# Designing a nanobody against a DUF982 protein

The target was a DUF982 domain-containing protein from Rhizobiaceae.

Target sequence: MSTLVIESDFTVAWKVPVQVRVGRGFVESVRGPEEGLQYLSYRWPVTSGTCYDEARLKCLRALQKRFPCEAARDAFILAAQEARMLAS

Starting nanobody, numbered sequentially along the chain: QVQLVESGGALVQPGGSLRLSCAASGFTYPPNSVRWYRQAPGKEREWVAGMLILFGVTSYEDSVKGRFTISRDDARNTVYLQMNSLKPEDTAVYYCNVLSGQYYWGQGTQVTVSS

All structures and effects on binding described here were predicted by computer, not measured.

Trial 1. The nanobody's Ser33 to His and Leu52 to Phe were tried together. Ser33, in CDR1, had hydrogen-bonded to the target's Glu34, while Leu52, in CDR2, lay against its Phe10 and Leu63. The pair was predicted to weaken binding, so the starting design remained the running best. His33 kept the bond, but Phe52 traded Phe10 for Leu60. The pose shifted, and the nanobody's Asn32 and Arg35 lost hydrogen bonds, suggesting that one or both rings were too bulky.

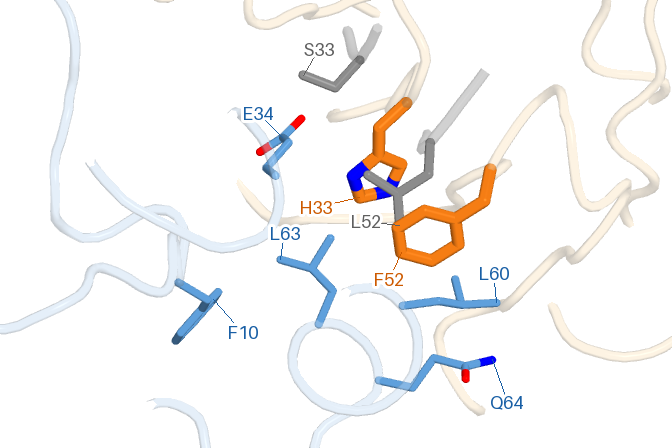
Leu52 to Phe and Ser33 to His (old side chains gray, new ones orange), with the target's Phe10, Glu34, Leu60, Leu63 and Gln64 in blue. Here and below, any dashes link polar atoms that lie close in one sampled model; a bond that most other predictions lack is treated as absent in the text.

Trial 2. Pro30 to Tyr was combined with Leu52 to Gly. Pro30, in CDR1, had rested on the target's Tyr42 and made a backbone hydrogen bond to Gln38; Leu52 had met Phe10 and Leu63. Computed binding went down sharply, and no reliable pose emerged. Glycine may have left a hydrophobic patch uncovered, though the tyrosine could also have been responsible.

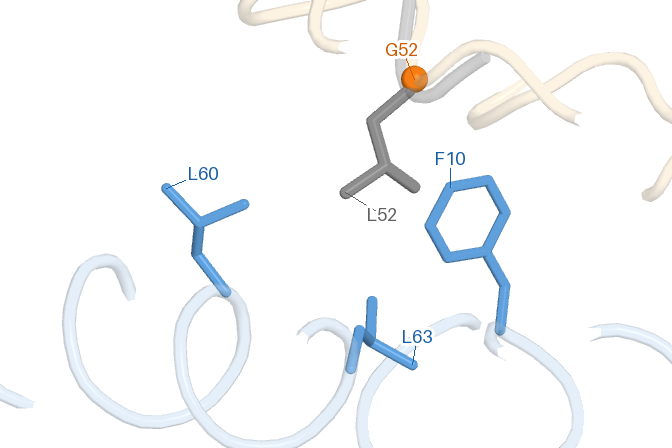
Leu52 to Gly, overlaid on the earlier pose, with the target's Phe10, Leu60 and Leu63.

Trial 3. The swap Tyr29 to Phe removed the hydroxyl from a CDR1 ring lying against the target's Tyr42 and Arg43. The predicted effect was strongly negative, and the nanobody could not be placed with confidence. The hydroxyl apparently mattered, although the starting contacts did not show why.

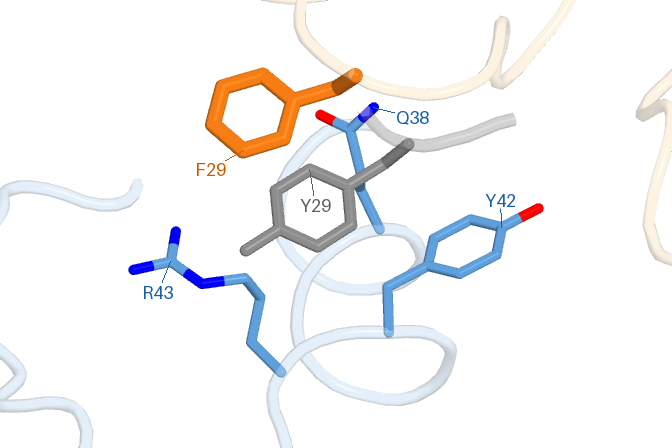
Tyr29 to Phe, with the target's Gln38, Tyr42 and Arg43.

Trial 4. Ser33 to Arg replaced a small hydrogen-bond partner of the target's Glu34. This was expected to hurt binding greatly, and the pose became uncertain. Arginine can pair with glutamate, but here it may have lacked room, especially with the nanobody's Arg35 already engaging Glu34.

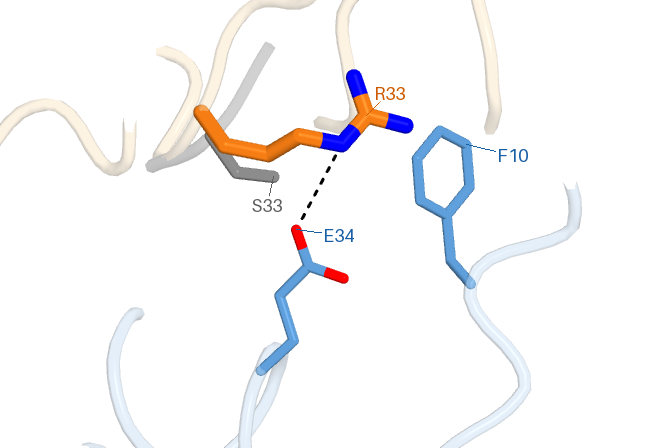
Ser33 to Arg, with the target's Phe10 and Glu34.

Trial 5. Asn32 to Asp altered a CDR1 residue that touched the target's Leu37 and Gln38 and hydrogen-bonded to the Glu34 backbone. The swap was computed to be highly unfavorable, leaving no dependable pose. Aspartate lacks asparagine's amide donor, and its charge was probably unwelcome near the target's acidic Glu34 and Glu35.

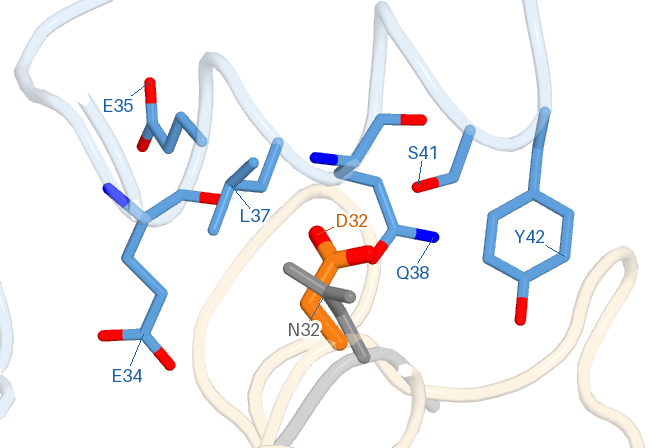
Asn32 to Asp, overlaid on the earlier pose, with the target's Glu34, Glu35, Leu37, Gln38, Ser41 and Tyr42.

Trial 6. Gly50 to Val in CDR2 came with Tyr103 to Asn in CDR3. The old residues had only grazed the target's Phe10 and Glu34, respectively. Computed binding fell steeply, and no convincing complex formed. Such light contacts did not explain the loss, though a branched valine may not have fitted where glycine sat.

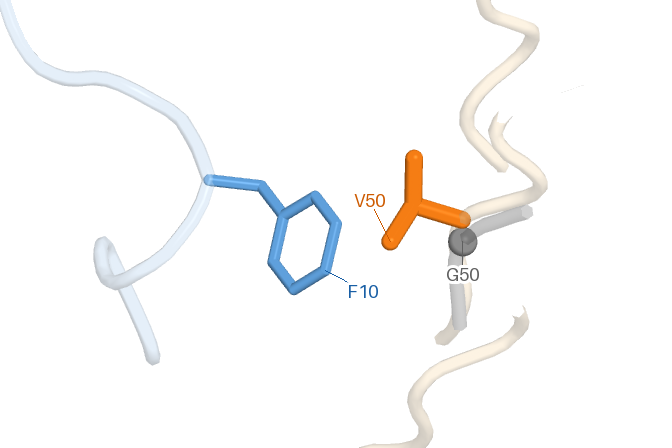
Gly50 to Val, with the target's Phe10.

Trial 7. Ser59 to Trp changed a CDR2 residue that hydrogen-bonded to the target's Asp9. It was predicted to strengthen binding greatly, and this design became the running best. The tryptophan spread across the target's Phe10, Leu63 and Gln64, while framework residues Tyr37 and Glu44 reached the target's Val5 and Leu4. The nanobody's Leu52 lost touch with Phe10, and Arg35 lost its bond to that residue's backbone. Covering a largely hydrophobic surface with a broad ring probably outweighed these losses.

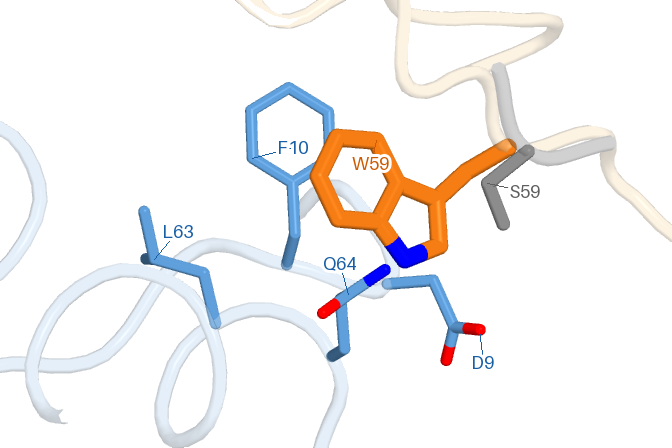
Ser59 to Trp, with the target's Asp9, Phe10, Leu63 and Gln64.

Trial 8. Arg35 to Gly removed a CDR1 side chain that formed a salt bridge with the target's Glu34, hydrogen-bonded to Ser8 and Thr11, and leaned on Phe10. The predicted effect was severely negative, with no trustworthy pose. The arginine likely served as an anchor, joining the target's N-terminal loop and a helix through both its reach and its charge.

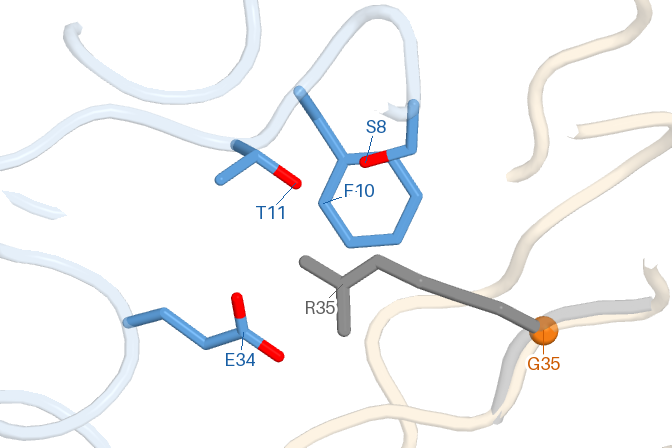
Arg35 to Gly, overlaid on the earlier pose, with the target's Ser8, Phe10, Thr11 and Glu34.

Trial 9. Pro31 to Ile and Asn32 to Phe changed neighbors in CDR1. Pro31 had brushed the target's Gln38 and Tyr42, while Asn32 had hydrogen-bonded to Gln38 and the Glu34 backbone. Computed binding went up, and both swaps joined the running best. Phe32 gave up those bonds but lay along the target's Glu34, Leu37, Gln38 and Tyr42, whereas Ile31 only skimmed Tyr42. The nanobody's Leu52 also regained Phe10. A ring covering the helix face was a plausible cause, but neither swap was tested alone.

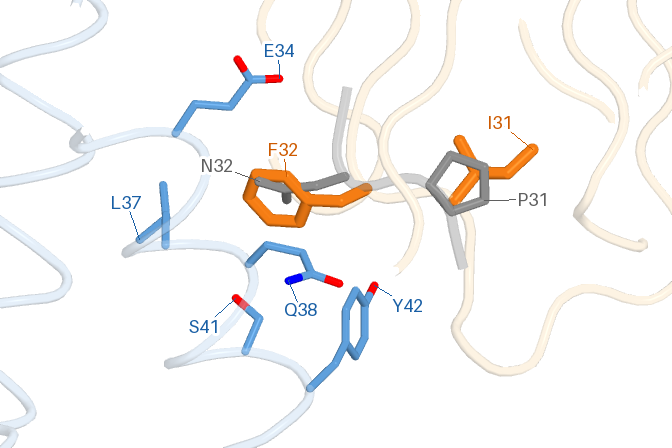
Asn32 to Phe and Pro31 to Ile, with the target's Glu34, Leu37, Gln38, Ser41 and Tyr42.

Trial 10. Val57 to Ile lengthened a CDR2 side chain in light contact with the target's Gln64. Computed binding was essentially unchanged, and the running best kept valine. Isoleucine also reached the target's Leu60, but only faintly, so the extra carbon probably buried little surface.

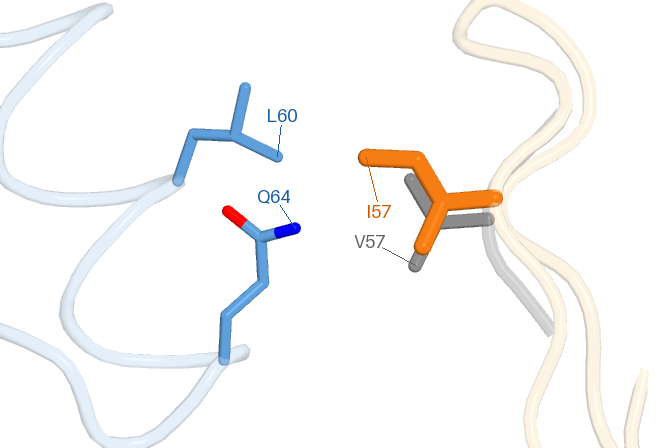
Val57 to Ile, with the target's Leu60 and Gln64.

Trial 11. Ile31 to Pro and Trp59 to Ser restored two starting residues. Ile31 had skimmed the target's Tyr42, and Trp59 had covered Asp9, Phe10, Leu63 and Gln64. The pair was predicted to weaken binding greatly. Pro31 touched Tyr42 just as lightly, while Ser59 met the target's Ile6 and Phe10 but not Leu63 or Gln64. Taken with trial 7, this pointed to the missing tryptophan as the likely main cause.

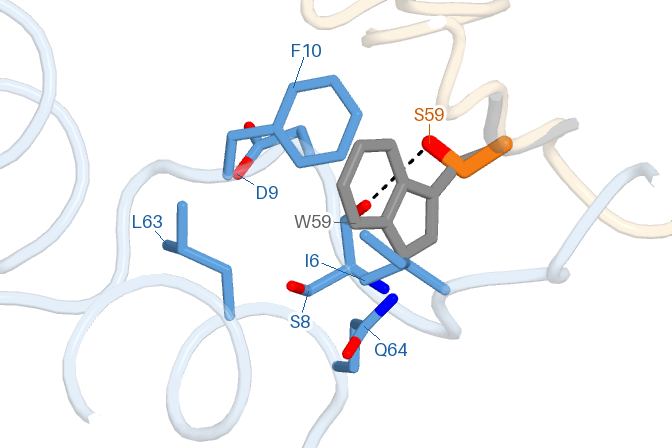
Trp59 to Ser, with the target's Ile6, Ser8, Asp9, Phe10, Leu63 and Gln64.

Trial 12. Leu54 to Tyr enlarged a CDR2 residue that sat loosely beside the target's Ser41, Tyr42 and Arg56. The swap was computed to be unfavorable. Tyrosine pressed more closely on Ser41 and Tyr42, while the nanobody's Glu44 lost the target's Val5. The contacts gave no clear explanation, but closer packing alone was evidently not enough.

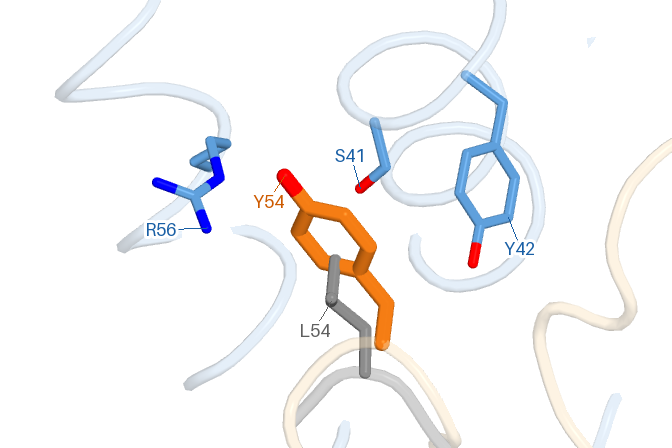
Leu54 to Tyr, with the target's Ser41, Tyr42 and Arg56.

Trial 13. Pro30 to Lys was paired with Ile53 to Leu in CDR2. Pro30 had rested on the target's Tyr42, and Ile53 had no lasting target contact. The combination was expected to help binding and became the running best. Lys30 stayed on Tyr42, and Leu53 still had no steady partner. Framework residues Tyr37 and Trp105 now met the target's Ile6, with Tyr37 also hydrogen-bonding to its backbone. The benefit may therefore have been indirect, and could not be assigned to either swap.

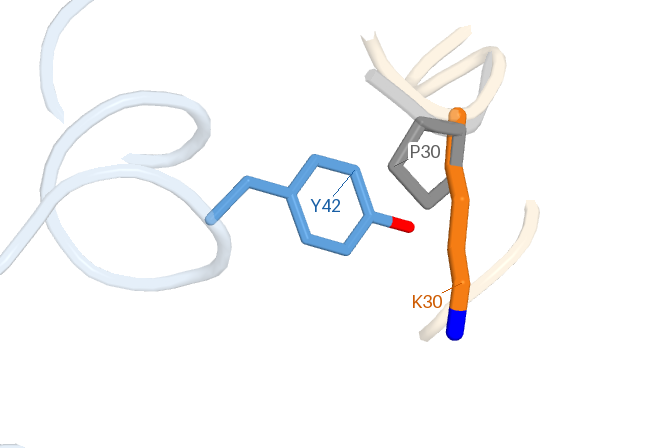
Pro30 to Lys, with the target's Tyr42.

Trial 14. Ser33 to Ala took away the hydroxyl that bonded to the target's Glu34. Computed binding went down. Alanine still touched Glu34 but made no hydrogen bond, and the nanobody's Tyr37 and Trp105 let go of the target's Ile6. Alongside the histidine and arginine variants, this suggested that the position needed to be both small and polar.

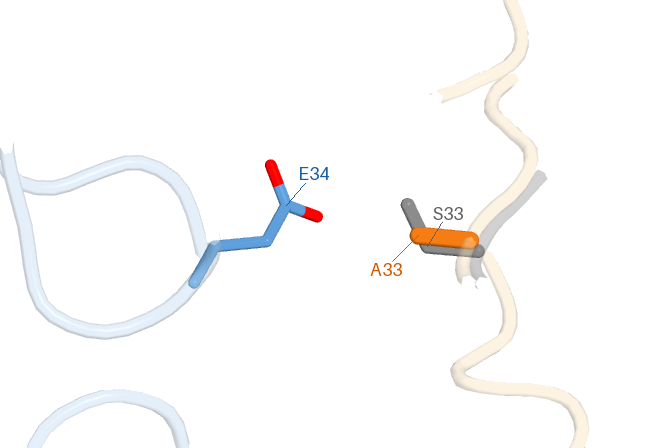
Ser33 to Ala, with the target's Glu34.

Trial 15. Phe32 to Leu accompanied Tyr103 to His. Phe32 had covered the target's Glu34, Leu37, Gln38 and Tyr42; Tyr103 by now lay against Val5, Glu34 and Glu35 and hydrogen-bonded to Glu34. The predicted effect was negative. Leu32 kept the same partners, but His103 had no stable contact, and the nanobody's Leu99 lost Glu35. Losing the tyrosine seemed the likelier cause, though the smaller leucine may have contributed.

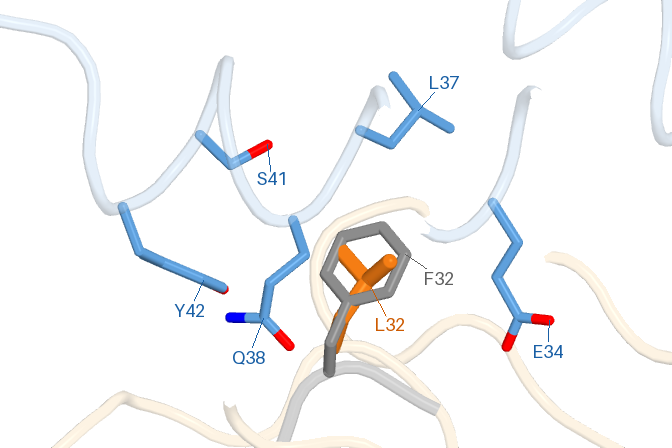
Phe32 to Leu, with the target's Glu34, Leu37, Gln38, Ser41 and Tyr42.

Trial 16. Gly101 to Leu added a side chain where the CDR3 backbone hydrogen-bonded to the target's Gln38. This was expected to hurt binding. Leucine reached the target's Arg43, the Gln38 bond passed to the nanobody's Ser100, and Tyr37 and Trp105 lost the target's Ile6. Glycine may have allowed a loop shape that leucine could not adopt.

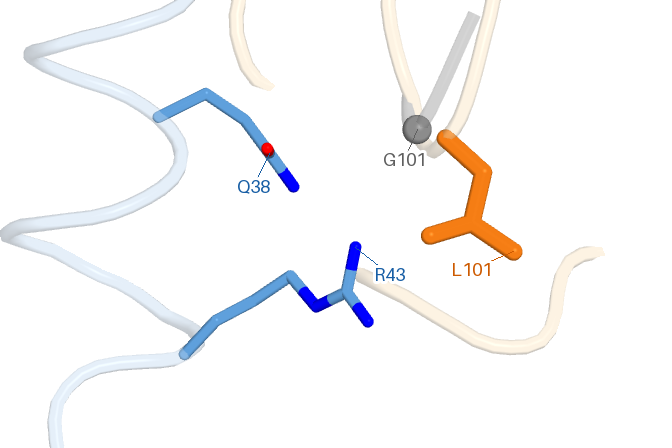
Gly101 to Leu, with the target's Gln38 and Arg43.

Trial 17. Phe32 to Tyr was tried with Tyr104 to Gln. Phe32 had lain along the target's helix from Glu34 to Tyr42, while Tyr104, in CDR3, had no persistent contact. Computed binding dropped sharply. The pose moved, Tyr32 lost Glu34, and the nanobody's Leu52 and Val57 lost Phe10 and Gln64, respectively. The added hydroxyl may have fitted poorly, although Gln104, still without a partner, could have altered its loop.

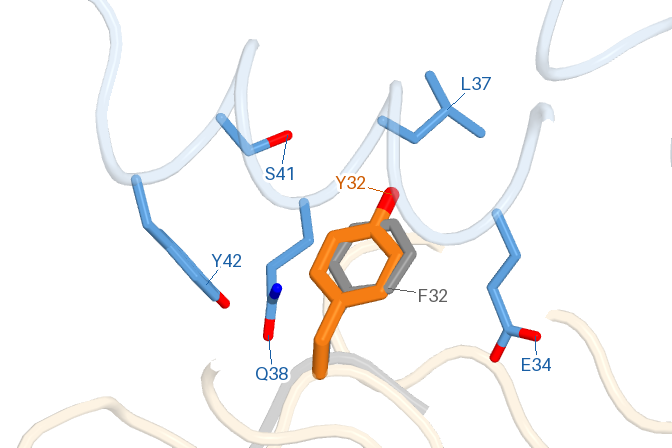
Phe32 to Tyr, with the target's Glu34, Leu37, Gln38, Ser41 and Tyr42.

Trial 18. Phe32 to Tyr, at the same helix-facing position, was combined with Ser100 to Trp, at a CDR3 residue that grazed the target's Gln38. Together they were computed to be very unfavorable. Trp100 likewise only grazed Gln38, Tyr32 lost Glu34 and Leu37, and the nanobody's Tyr29 lost its hydrogen bond and packing with the target's Arg43. Similar results with different partner swaps cast suspicion on Tyr32, without isolating it.

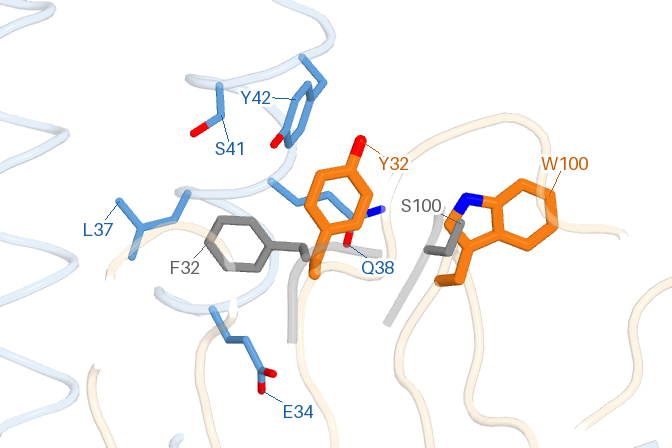
Phe32 to Tyr and Ser100 to Trp, with the target's Glu34, Leu37, Gln38, Ser41 and Tyr42.

The best design overall came from trial 13 and carried Pro30 to Lys, Pro31 to Ile, Asn32 to Phe, Ile53 to Leu and Ser59 to Trp. Its interface was modelled with confidence, and it was predicted to bind far better than the start.

Final sequence: QVQLVESGGALVQPGGSLRLSCAASGFTYKIFSVRWYRQAPGKEREWVAGMLLLFGVTWYEDSVKGRFTISRDDARNTVYLQMNSLKPEDTAVYYCNVLSGQYYWGQGTQVTVSS

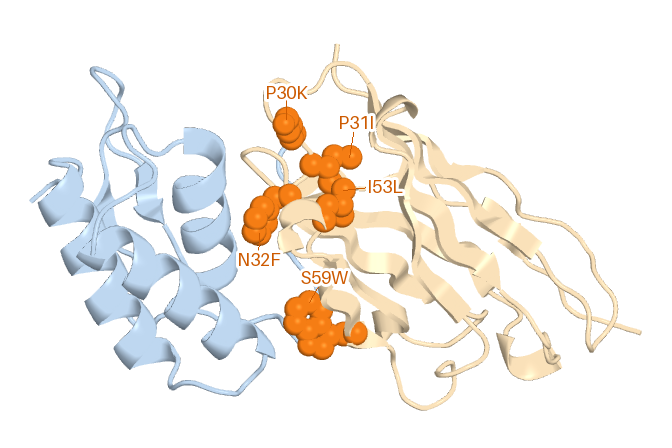
The whole final complex, with the target pale blue, the nanobody pale orange and the side chains that differ from the start as orange spheres.

Against this target, the predictions favored hydrophobic cover for Phe10, Leu63 and their surroundings, supplied by the nanobody's Trp59 and Leu52, with Phe55 nearby on Leu37, Arg56 and Leu60. Along the target's helix from Glu34 to Tyr42, they favored a nonpolar ring at nanobody position 32. The target's Glu34 was best served by polar partners: a long, positive Arg35, a small Ser33 and the hydrogen-bonding Tyr103. The favored design also kept Tyr29 beside the target's Arg43, glycine at 101 by Gln38, and framework Tyr37 and Trp105 on Ile6.

The predictions argued against shrinking Arg35 or Trp59, removing the hydroxyl at 29 or 33, placing aspartate at 32, or adding bulk at 33, 54 or 101. Tyrosine at 32 and replacements at 50, 52 and 103 also looked unfavorable, though these were only tested alongside other swaps.